The target was a DksA C4-type domain-containing protein from Pseudomonadota.

Target sequence: MTVREHEIRERQFEFDEKRRKLRDLNDLRQHIEASLDRIASGPAGSYGDNRPVEERRETLRKSLDDIDRQISETEIAMEAARSFLEESENVRDGYDRVPVAVGKGRGRGQVEHIRIVRAQRG

Starting nanobody, numbered sequentially along the chain: QVQLQESGGGLVQAGGSLRLSCAASGSISSDDIVGWYRQAPGKQREFVAISFSRVTTYAGSVKGRFTISRDNAKNTVYLQMNSLEPEDTAVYYCNVDKYGDEYWGQGTQVTVSA

Predicted complex (target, then binder):
């Protein structure tokens, strides 16, 4: 296996790892948002003293700050890895495999291309 | 019902380290959200660290110094605290959220002397 082929496999692993991380971050975010909604919808009895409830809600909101930052960082890293893989695959194949072309898709076209990369993970 | 018991707190000098443990009476799975929170006297309880599946997240004030981990086979959650500062003095609480059902420990005191 050449040095270039090792680099491609490493980038494929990095992309798959980032995609799994992004899924977990989004799932965690959903759990936290569901918890926030449940607290906001609590029984009237829980409004007798709202300070503990508001403290719990504020704590949960603060955890979203770091989660959202990680989501953004992970998305940026995935795009960088995807771009590297496309360039490396074109060089490895020996000619420009012009993509896509057709039908200038919206993000779905890119999502479909990303799915092809994800299928290689398993 | 899951019961949580923290341990490992104590008095330590600034710059020191402590490892907190949280033993759960029931199973903990990767789908459970586990975390550590802390409350200093006169302040609100604040988020410290959360672990879910393969992701972790930390409050800005502890990032790089604290590490949450878990051993699901032992039903135990850990918080490794390094480079402790007096501002880390608080009661530390373990939390497990099993798809909306929250469980809390009684807390363990951490005191960091200058």
């Amino acid at each position: 296996m050449t040095v270039r082929e090792h680099e491609i496999r490493e980038r494929q692993f990095e992309f798959d790892e980032k995609r799994r991380k992004l899924r977990d971050l989004n799932d965690l975010r959903q759990h936290i948002e569901a918890s926030l909604d449940r607290i906001a919808s609590g029984p009237a009895g829980s409004y007798g003293d709202n300070r503990p409830v508001e403290e719990r809600r504020e704590t949960l909101r603060k955890s979203l700050d770091d989660i959202d930052r990680q989501i953004s960082e992970t998305e940026i890293a995935m795009e960088a890895a995807r771009s590297f893989l496309e360039e490396s695959e074109n060089v490895r194949d020996g000619y420009d495999r012009v993509p896509v072309a057709v039908g200038k898709g919206r993000g779905r076209g890119q999502v479909e291309h990303i799915r092809i990369v994800r299928a290689q993970r398993g | 019902q899951v019961q949580l018991q923290e341990s490992g707190g104590g008095l330590v000098q600034a710059g020191g380290s402590l490892r907190l443990s949280c033993a759960a009476s029931g199973s903990i799975s990767s789908d459970d959200i586990v975390g550590w929170y802390r409350q200093a006297p006169g302040k609100q309880r604040e988020f410290v660290a959360i672990s879910f599946s393969r992701v972790t997240t930390y409050a800005g004030s502890v990032k790089g110094r604290f590490t949450i981990s878990r051993d699901n086979a032992k039903n135990t959650v850990y918080l490794q605290m390094n480079s402790l500062e007096p501002e880390d003095t608080a009661v530390y609480y373990c939390n497990v959220d099993k798809y909306g059902d929250e469980y809390w420990g009684q807390g363990t005191q951490v005191t960091v002397s200058a």

All structures and outcomes described here were computed, and none was measured in an experiment.

The first mutant, I50K in the nanobody's CDR2 with D97F in CDR3, was expected to weaken binding greatly. Ile50 had rested against target Leu28, while Asp97 only grazed target Ser35 and Arg38. The mutant could not be placed reliably on the target. A charge beside leucine may have been costly, though either replacement could have been responsible.

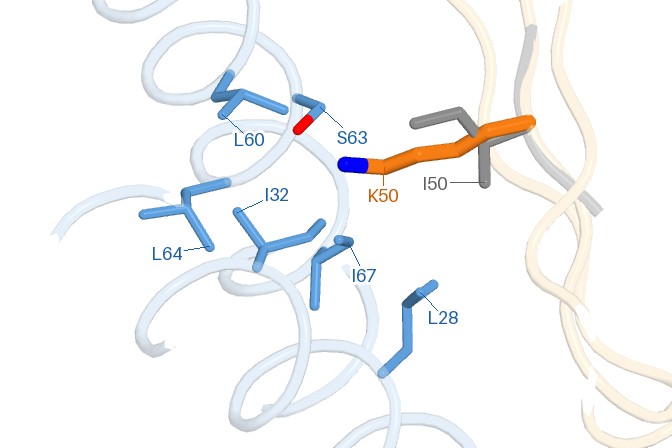
I50K, laid onto the earlier design's pose near target Leu28, Ile32 and Ile67, with the old side chain gray, the new one orange and target residues blue. Dashes in these pictures mark polar contacts in a single prediction; some don't hold up in repeat predictions, and the text doesn't count them.

With V55W in CDR2, predicted recognition of the target deteriorated sharply. Val55 had nestled against the target's helical Lys21, Asp24 and Leu25. No dependable binding arrangement emerged with tryptophan, whose large rings probably needed more room than this spot offered.

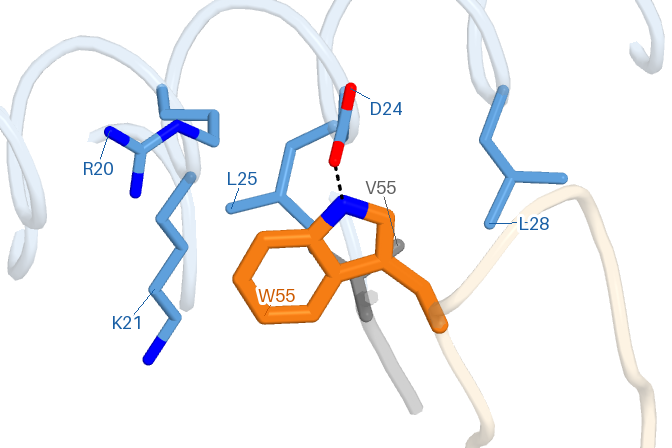
V55W beside target Lys21, Asp24 and Leu25.

When we introduced I33L in CDR1 and T57E in CDR2, we saw looser predicted binding. Ile33 had touched target Leu28 and His31. Thr57 had lain against target Asp66 and Ile67, hydrogen-bonding to the aspartate. The mutant's position was uncertain. Repulsion between glutamate and Asp66 was a plausible cause, but the leucine's effect could not be separated.

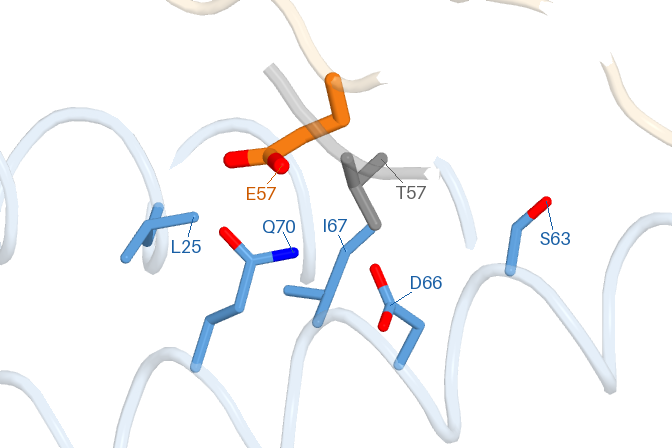
T57E beside target Asp66 and Ile67.

For F52M in CDR2, modelled binding held about steady, and the starting design remained the current lead. Methionine kept the phenylalanine's contacts with target Asp27, Leu28 and His31 but not Asp24. Nanobody Asp31 and Tyr99 gained backbone hydrogen bonds to target His31, and Asp101 a salt bridge to target Arg38. Meanwhile, Ile50 left target Leu28 and Tyr58 lost its backbone bond to target Asp66. Gains and losses apparently balanced.

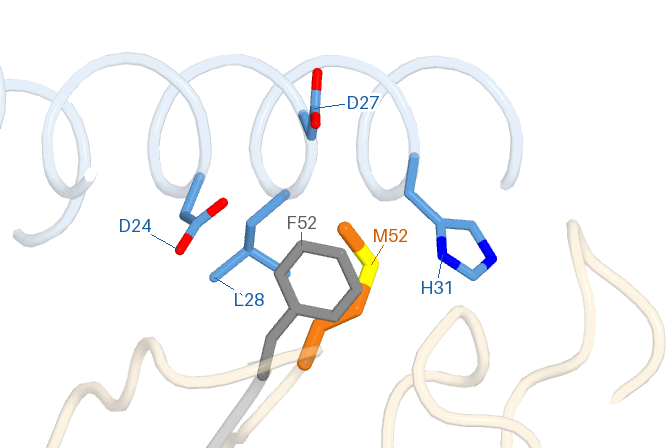
F52M among target Asp24, Asp27, Leu28 and His31.

Together, F52S and S53Q in CDR2 were expected to weaken binding. Phe52 had covered the target helix from Asp24 to His31, and Ser53 had hydrogen-bonded to target Asp24. The mutant found no convincing fit. Unlike methionine, serine offered little hydrophobic surface at position 52, a possible explanation, although the glutamine may also have mattered.

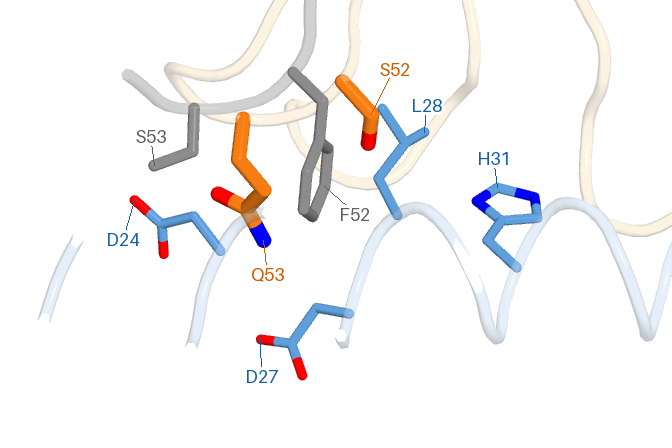
F52S and S53Q near target Asp24, Leu28 and His31.

Once I33V in CDR1 and G100I in CDR3 were made, predicted recognition improved, and this mutant became the current lead. The smaller valine still reached target Leu28 and His31. Ile100 merely brushed target Arg38, giving up the glycine's backbone hydrogen bond. However, nanobody Asp97 gained a salt bridge to that arginine, and Tyr99 a backbone bond to target His31. A resettled CDR3 may have outweighed a new like-charge approach between nanobody Arg45 and target Arg51. Neither replacement could be credited alone.

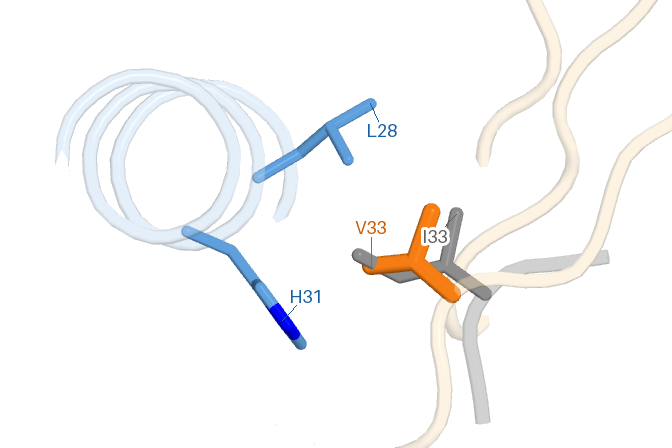
I33V beside target Leu28 and His31.

Introducing V55T gave much looser predicted binding, with no trustworthy placement on the target. Val55 had been touching target Asp24 and Leu25. Threonine has nearly the same shape but exchanges a methyl group for a hydroxyl, suggesting that this position needed nonpolar character as well as a suitable size.

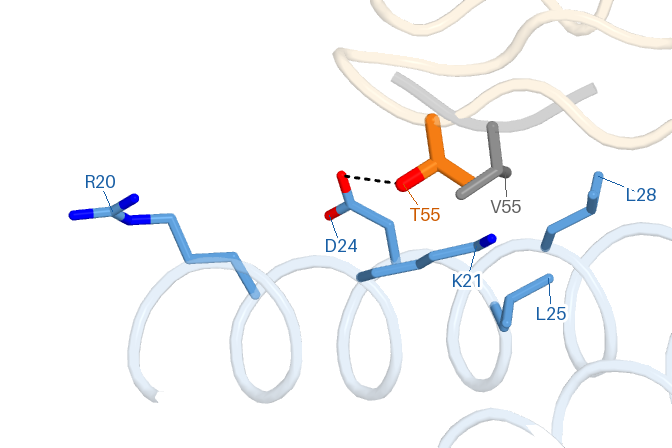
V55T beside target Asp24 and Leu25.

For S53E with V55E, modelled binding fell far below that of the current lead. Ser53 had hydrogen-bonded to target Asp24, and Val55 had met both Asp24 and Leu25. The resulting complex was too uncertain to read. The glutamates probably repelled the aspartate, and one also removed the hydrophobic partner of Leu25.

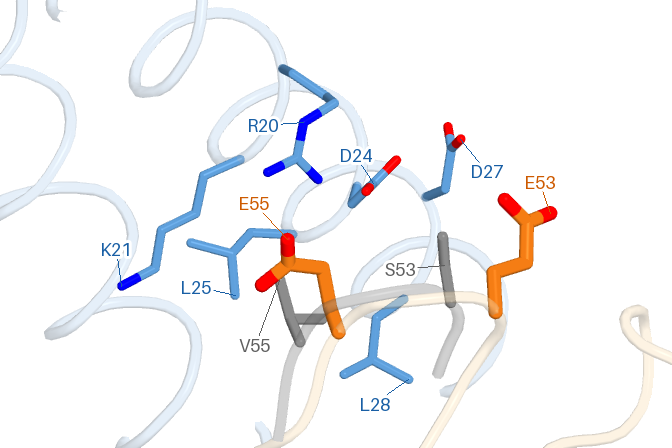
V55E and S53E near target Asp24, Leu25 and Asp27.

Y99K in CDR3 was expected to improve binding, and it was carried into the current lead. Like tyrosine, lysine lay against target His31 and Ala34 and made backbone hydrogen bonds with His31 and Arg38. The aromatic ring thus seemed dispensable, but the unchanged contacts did not explain the gain.

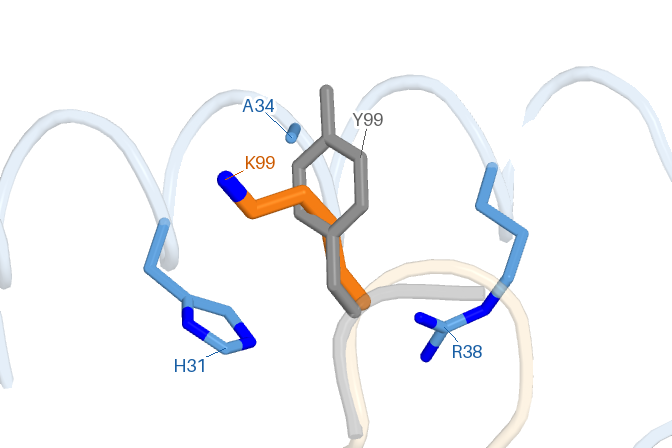
Y99K beside target His31, Ala34 and Arg38.

With S53L in CDR2 and E102D in CDR3, predicted recognition improved, and both replacements joined the current lead. Leu53 stayed against target Asp24 without the serine's hydrogen bond. Glu102 had formed a salt bridge with target Arg56, whereas the shorter Asp102 paired with Arg38. It also hydrogen-bonded to target Ser46 and bonded backbone to backbone with Gly45 and Tyr47 in the same loop. Nanobody Tyr103 now leaned on target Tyr47, while Trp104 bonded to that residue's backbone and touched Gly48. This new grip on the loop plausibly explained the gain, though the replacements were never tested apart.

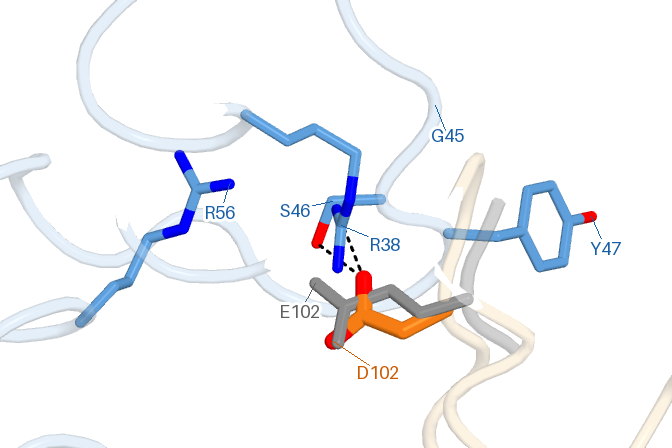
E102D with target Arg38, Gly45, Ser46, Tyr47 and Arg56.

When we introduced D31E in CDR1 and D97Y in CDR3, predicted binding became far looser. Asp31 had only skimmed target His31, and glutamate made no lasting contact. Asp97 had held target His31 through a backbone hydrogen bond, Ser35 through another hydrogen bond and Arg38 through a salt bridge. Tyrosine touched Ser35 and hydrogen-bonded to Arg38 but could not supply the charge pairing, a likely cost. Nanobody Gln44, Phe47 and Thr57 also lost contacts with target Glu55, Lys62 and Asp66, respectively.

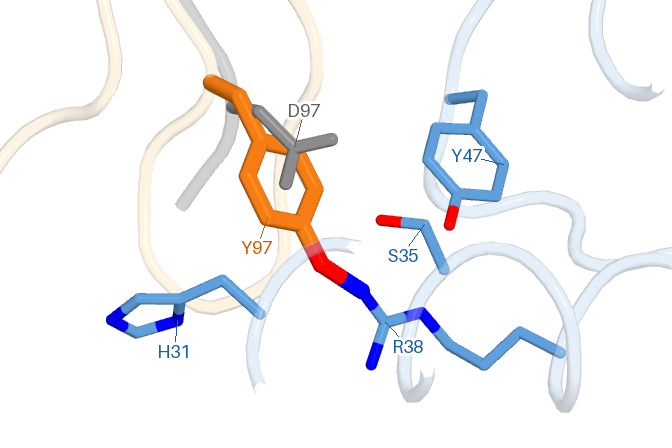
D97Y among target His31, Ser35 and Arg38.

For D31Y with V55L, modelled binding deteriorated steeply against the current lead. Tyr31, like aspartate, scarcely reached target His31. Leu55 kept the valine's contacts and extended to target Leu28, but nanobody Ile50 lost its hold on that residue. Framework Arg45 and Phe47 also slipped from target Arg51 and Lys62. The longer leucine may have displaced its neighbors, although the tyrosine could not be excluded as a cause.

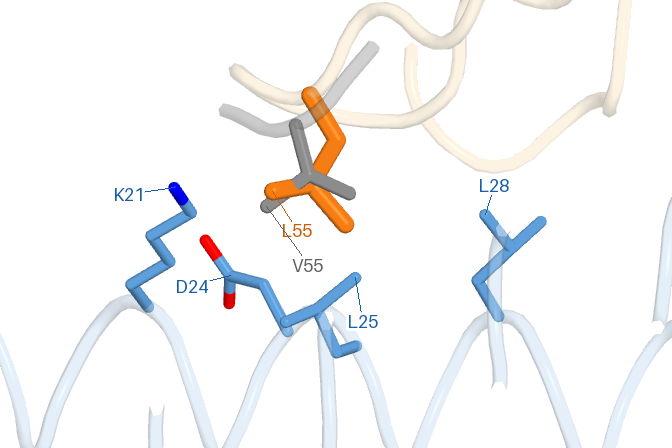
V55L near target Asp24, Leu25 and Leu28.

The pair T57P and D97E was expected to weaken binding substantially. Proline retained the threonine's contacts with target Asp66 and Ile67 and added Leu28, but neighboring Thr56 lost its backbone hydrogen bond to target Gln70. Glu97 kept the links to target Ser35 and Arg38 but not His31, and nanobody Lys99 lifted off target His31 and Ala34. Despite some new contacts elsewhere, a rigid proline and a longer acid may each have disturbed its own loop.

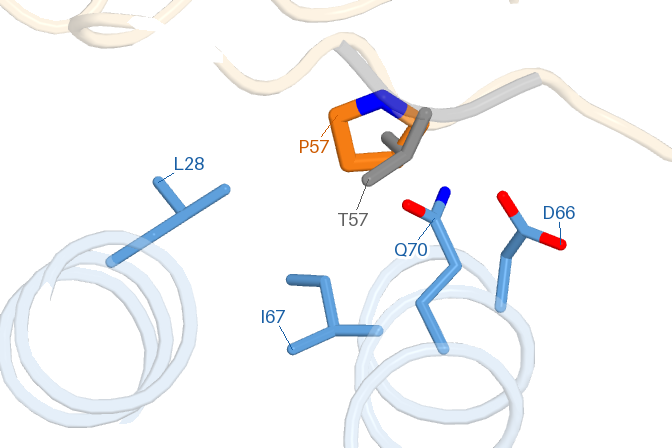
T57P near target Leu28, Asp66, Ile67 and Gln70.

With R54K in CDR2 and D101G in CDR3, predicted recognition deteriorated. Arg54 had formed a salt bridge with target Asp24, despite lying near the positive Arg20 and Arg23, whereas lysine hardly reached the aspartate. Gly101 gave up the contact Asp101 had made with target Gly45. Nanobody Asp102 also lost its salt bridge to target Arg38, and Lys99 its contact with Ala34. Either loop could have accounted for the decline.

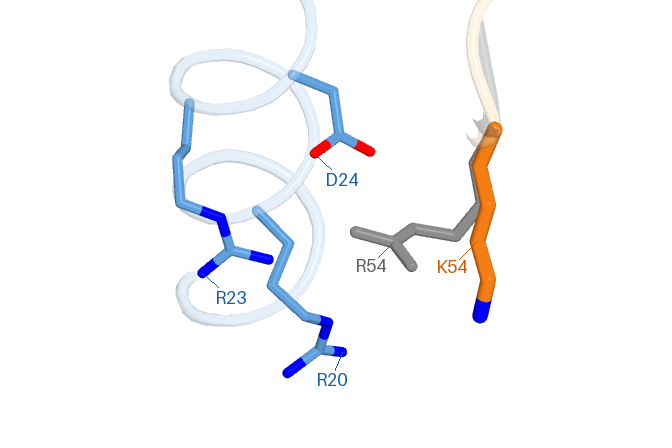
R54K near target Arg20, Arg23 and Asp24.

Introducing T57R and K99Q produced much looser predicted binding, and the mutant could not be positioned with confidence. Thr57 had fitted against target Asp66 and Ile67, while Lys99 had lain along target His31 and Ala34. Arginine might have complemented the aspartate's charge but was perhaps too bulky. The glutamine's share was unknown.

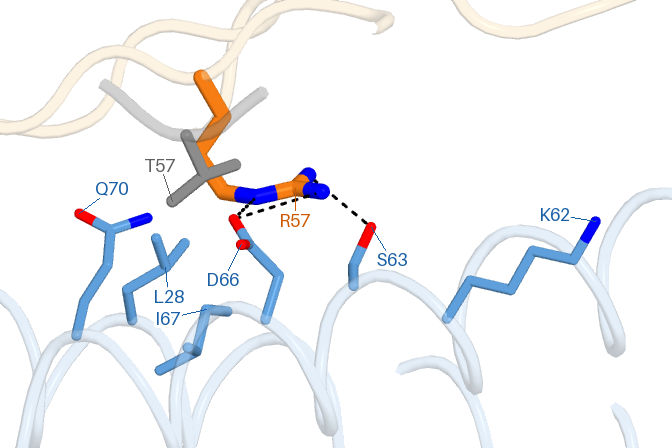
T57R near target Ser63, Asp66 and Ile67.

For T57N with D101W, modelled binding fell well short of the current lead, with no credible arrangement on the target. Asparagine lacked the threonine methyl group that may have suited target Ile67. Tryptophan added considerable bulk where Asp101 had met target Gly45. Either could have spoiled the fit.

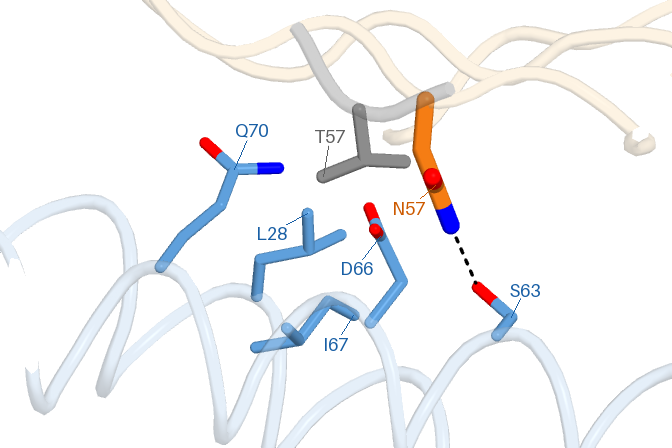
T57N near target Asp66, Ile67 and Gln70.

The best design carried I33V, S53L, Y99K, G100I and E102D. It had a confidently modelled interface and was predicted to bind far better than the starting nanobody.

Final sequence: QVQLQESGGGLVQAGGSLRLSCAASGSISSDDVVGWYRQAPGKQREFVAISFLRVTTYAGSVKGRFTISRDNAKNTVYLQMNSLEPEDTAVYYCNVDKKIDDYWGQGTQVTVSA

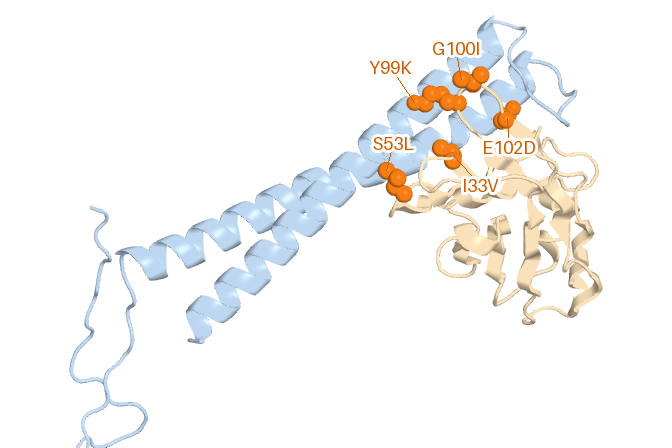
The whole final complex, with the target pale blue, the nanobody pale orange and side chains that differ from the start shown as orange spheres.

Overall, the predictions favored hydrophobic side chains around target Leu25 and Leu28: nanobody Val33, Ile50, Val55 and either phenylalanine or methionine at 52. Position 55 appeared especially demanding, since every larger or more polar choice came with a large predicted loss. The best design also kept Arg54 paired with target Asp24, and Thr57 against target Asp66 and Ile67. Every mutant that altered Thr57 fared worse, though each carried another replacement. Framework Tyr37, Phe47 and Lys63 added support at target Thr59, Ser63 and Asp66.

In CDR3, the predictions favored short acidic side chains at 97 and 102 around target Arg38, lysine at 99 beside target His31 and Ala34, and backbone pairing of Asp102 and Trp104 with the target's Gly45 to Tyr47 loop. They argued against acids facing target Asp24 or Asp66, charged or small polar residues facing target Leu28, and added bulk at nanobody positions 55, 57 and 97.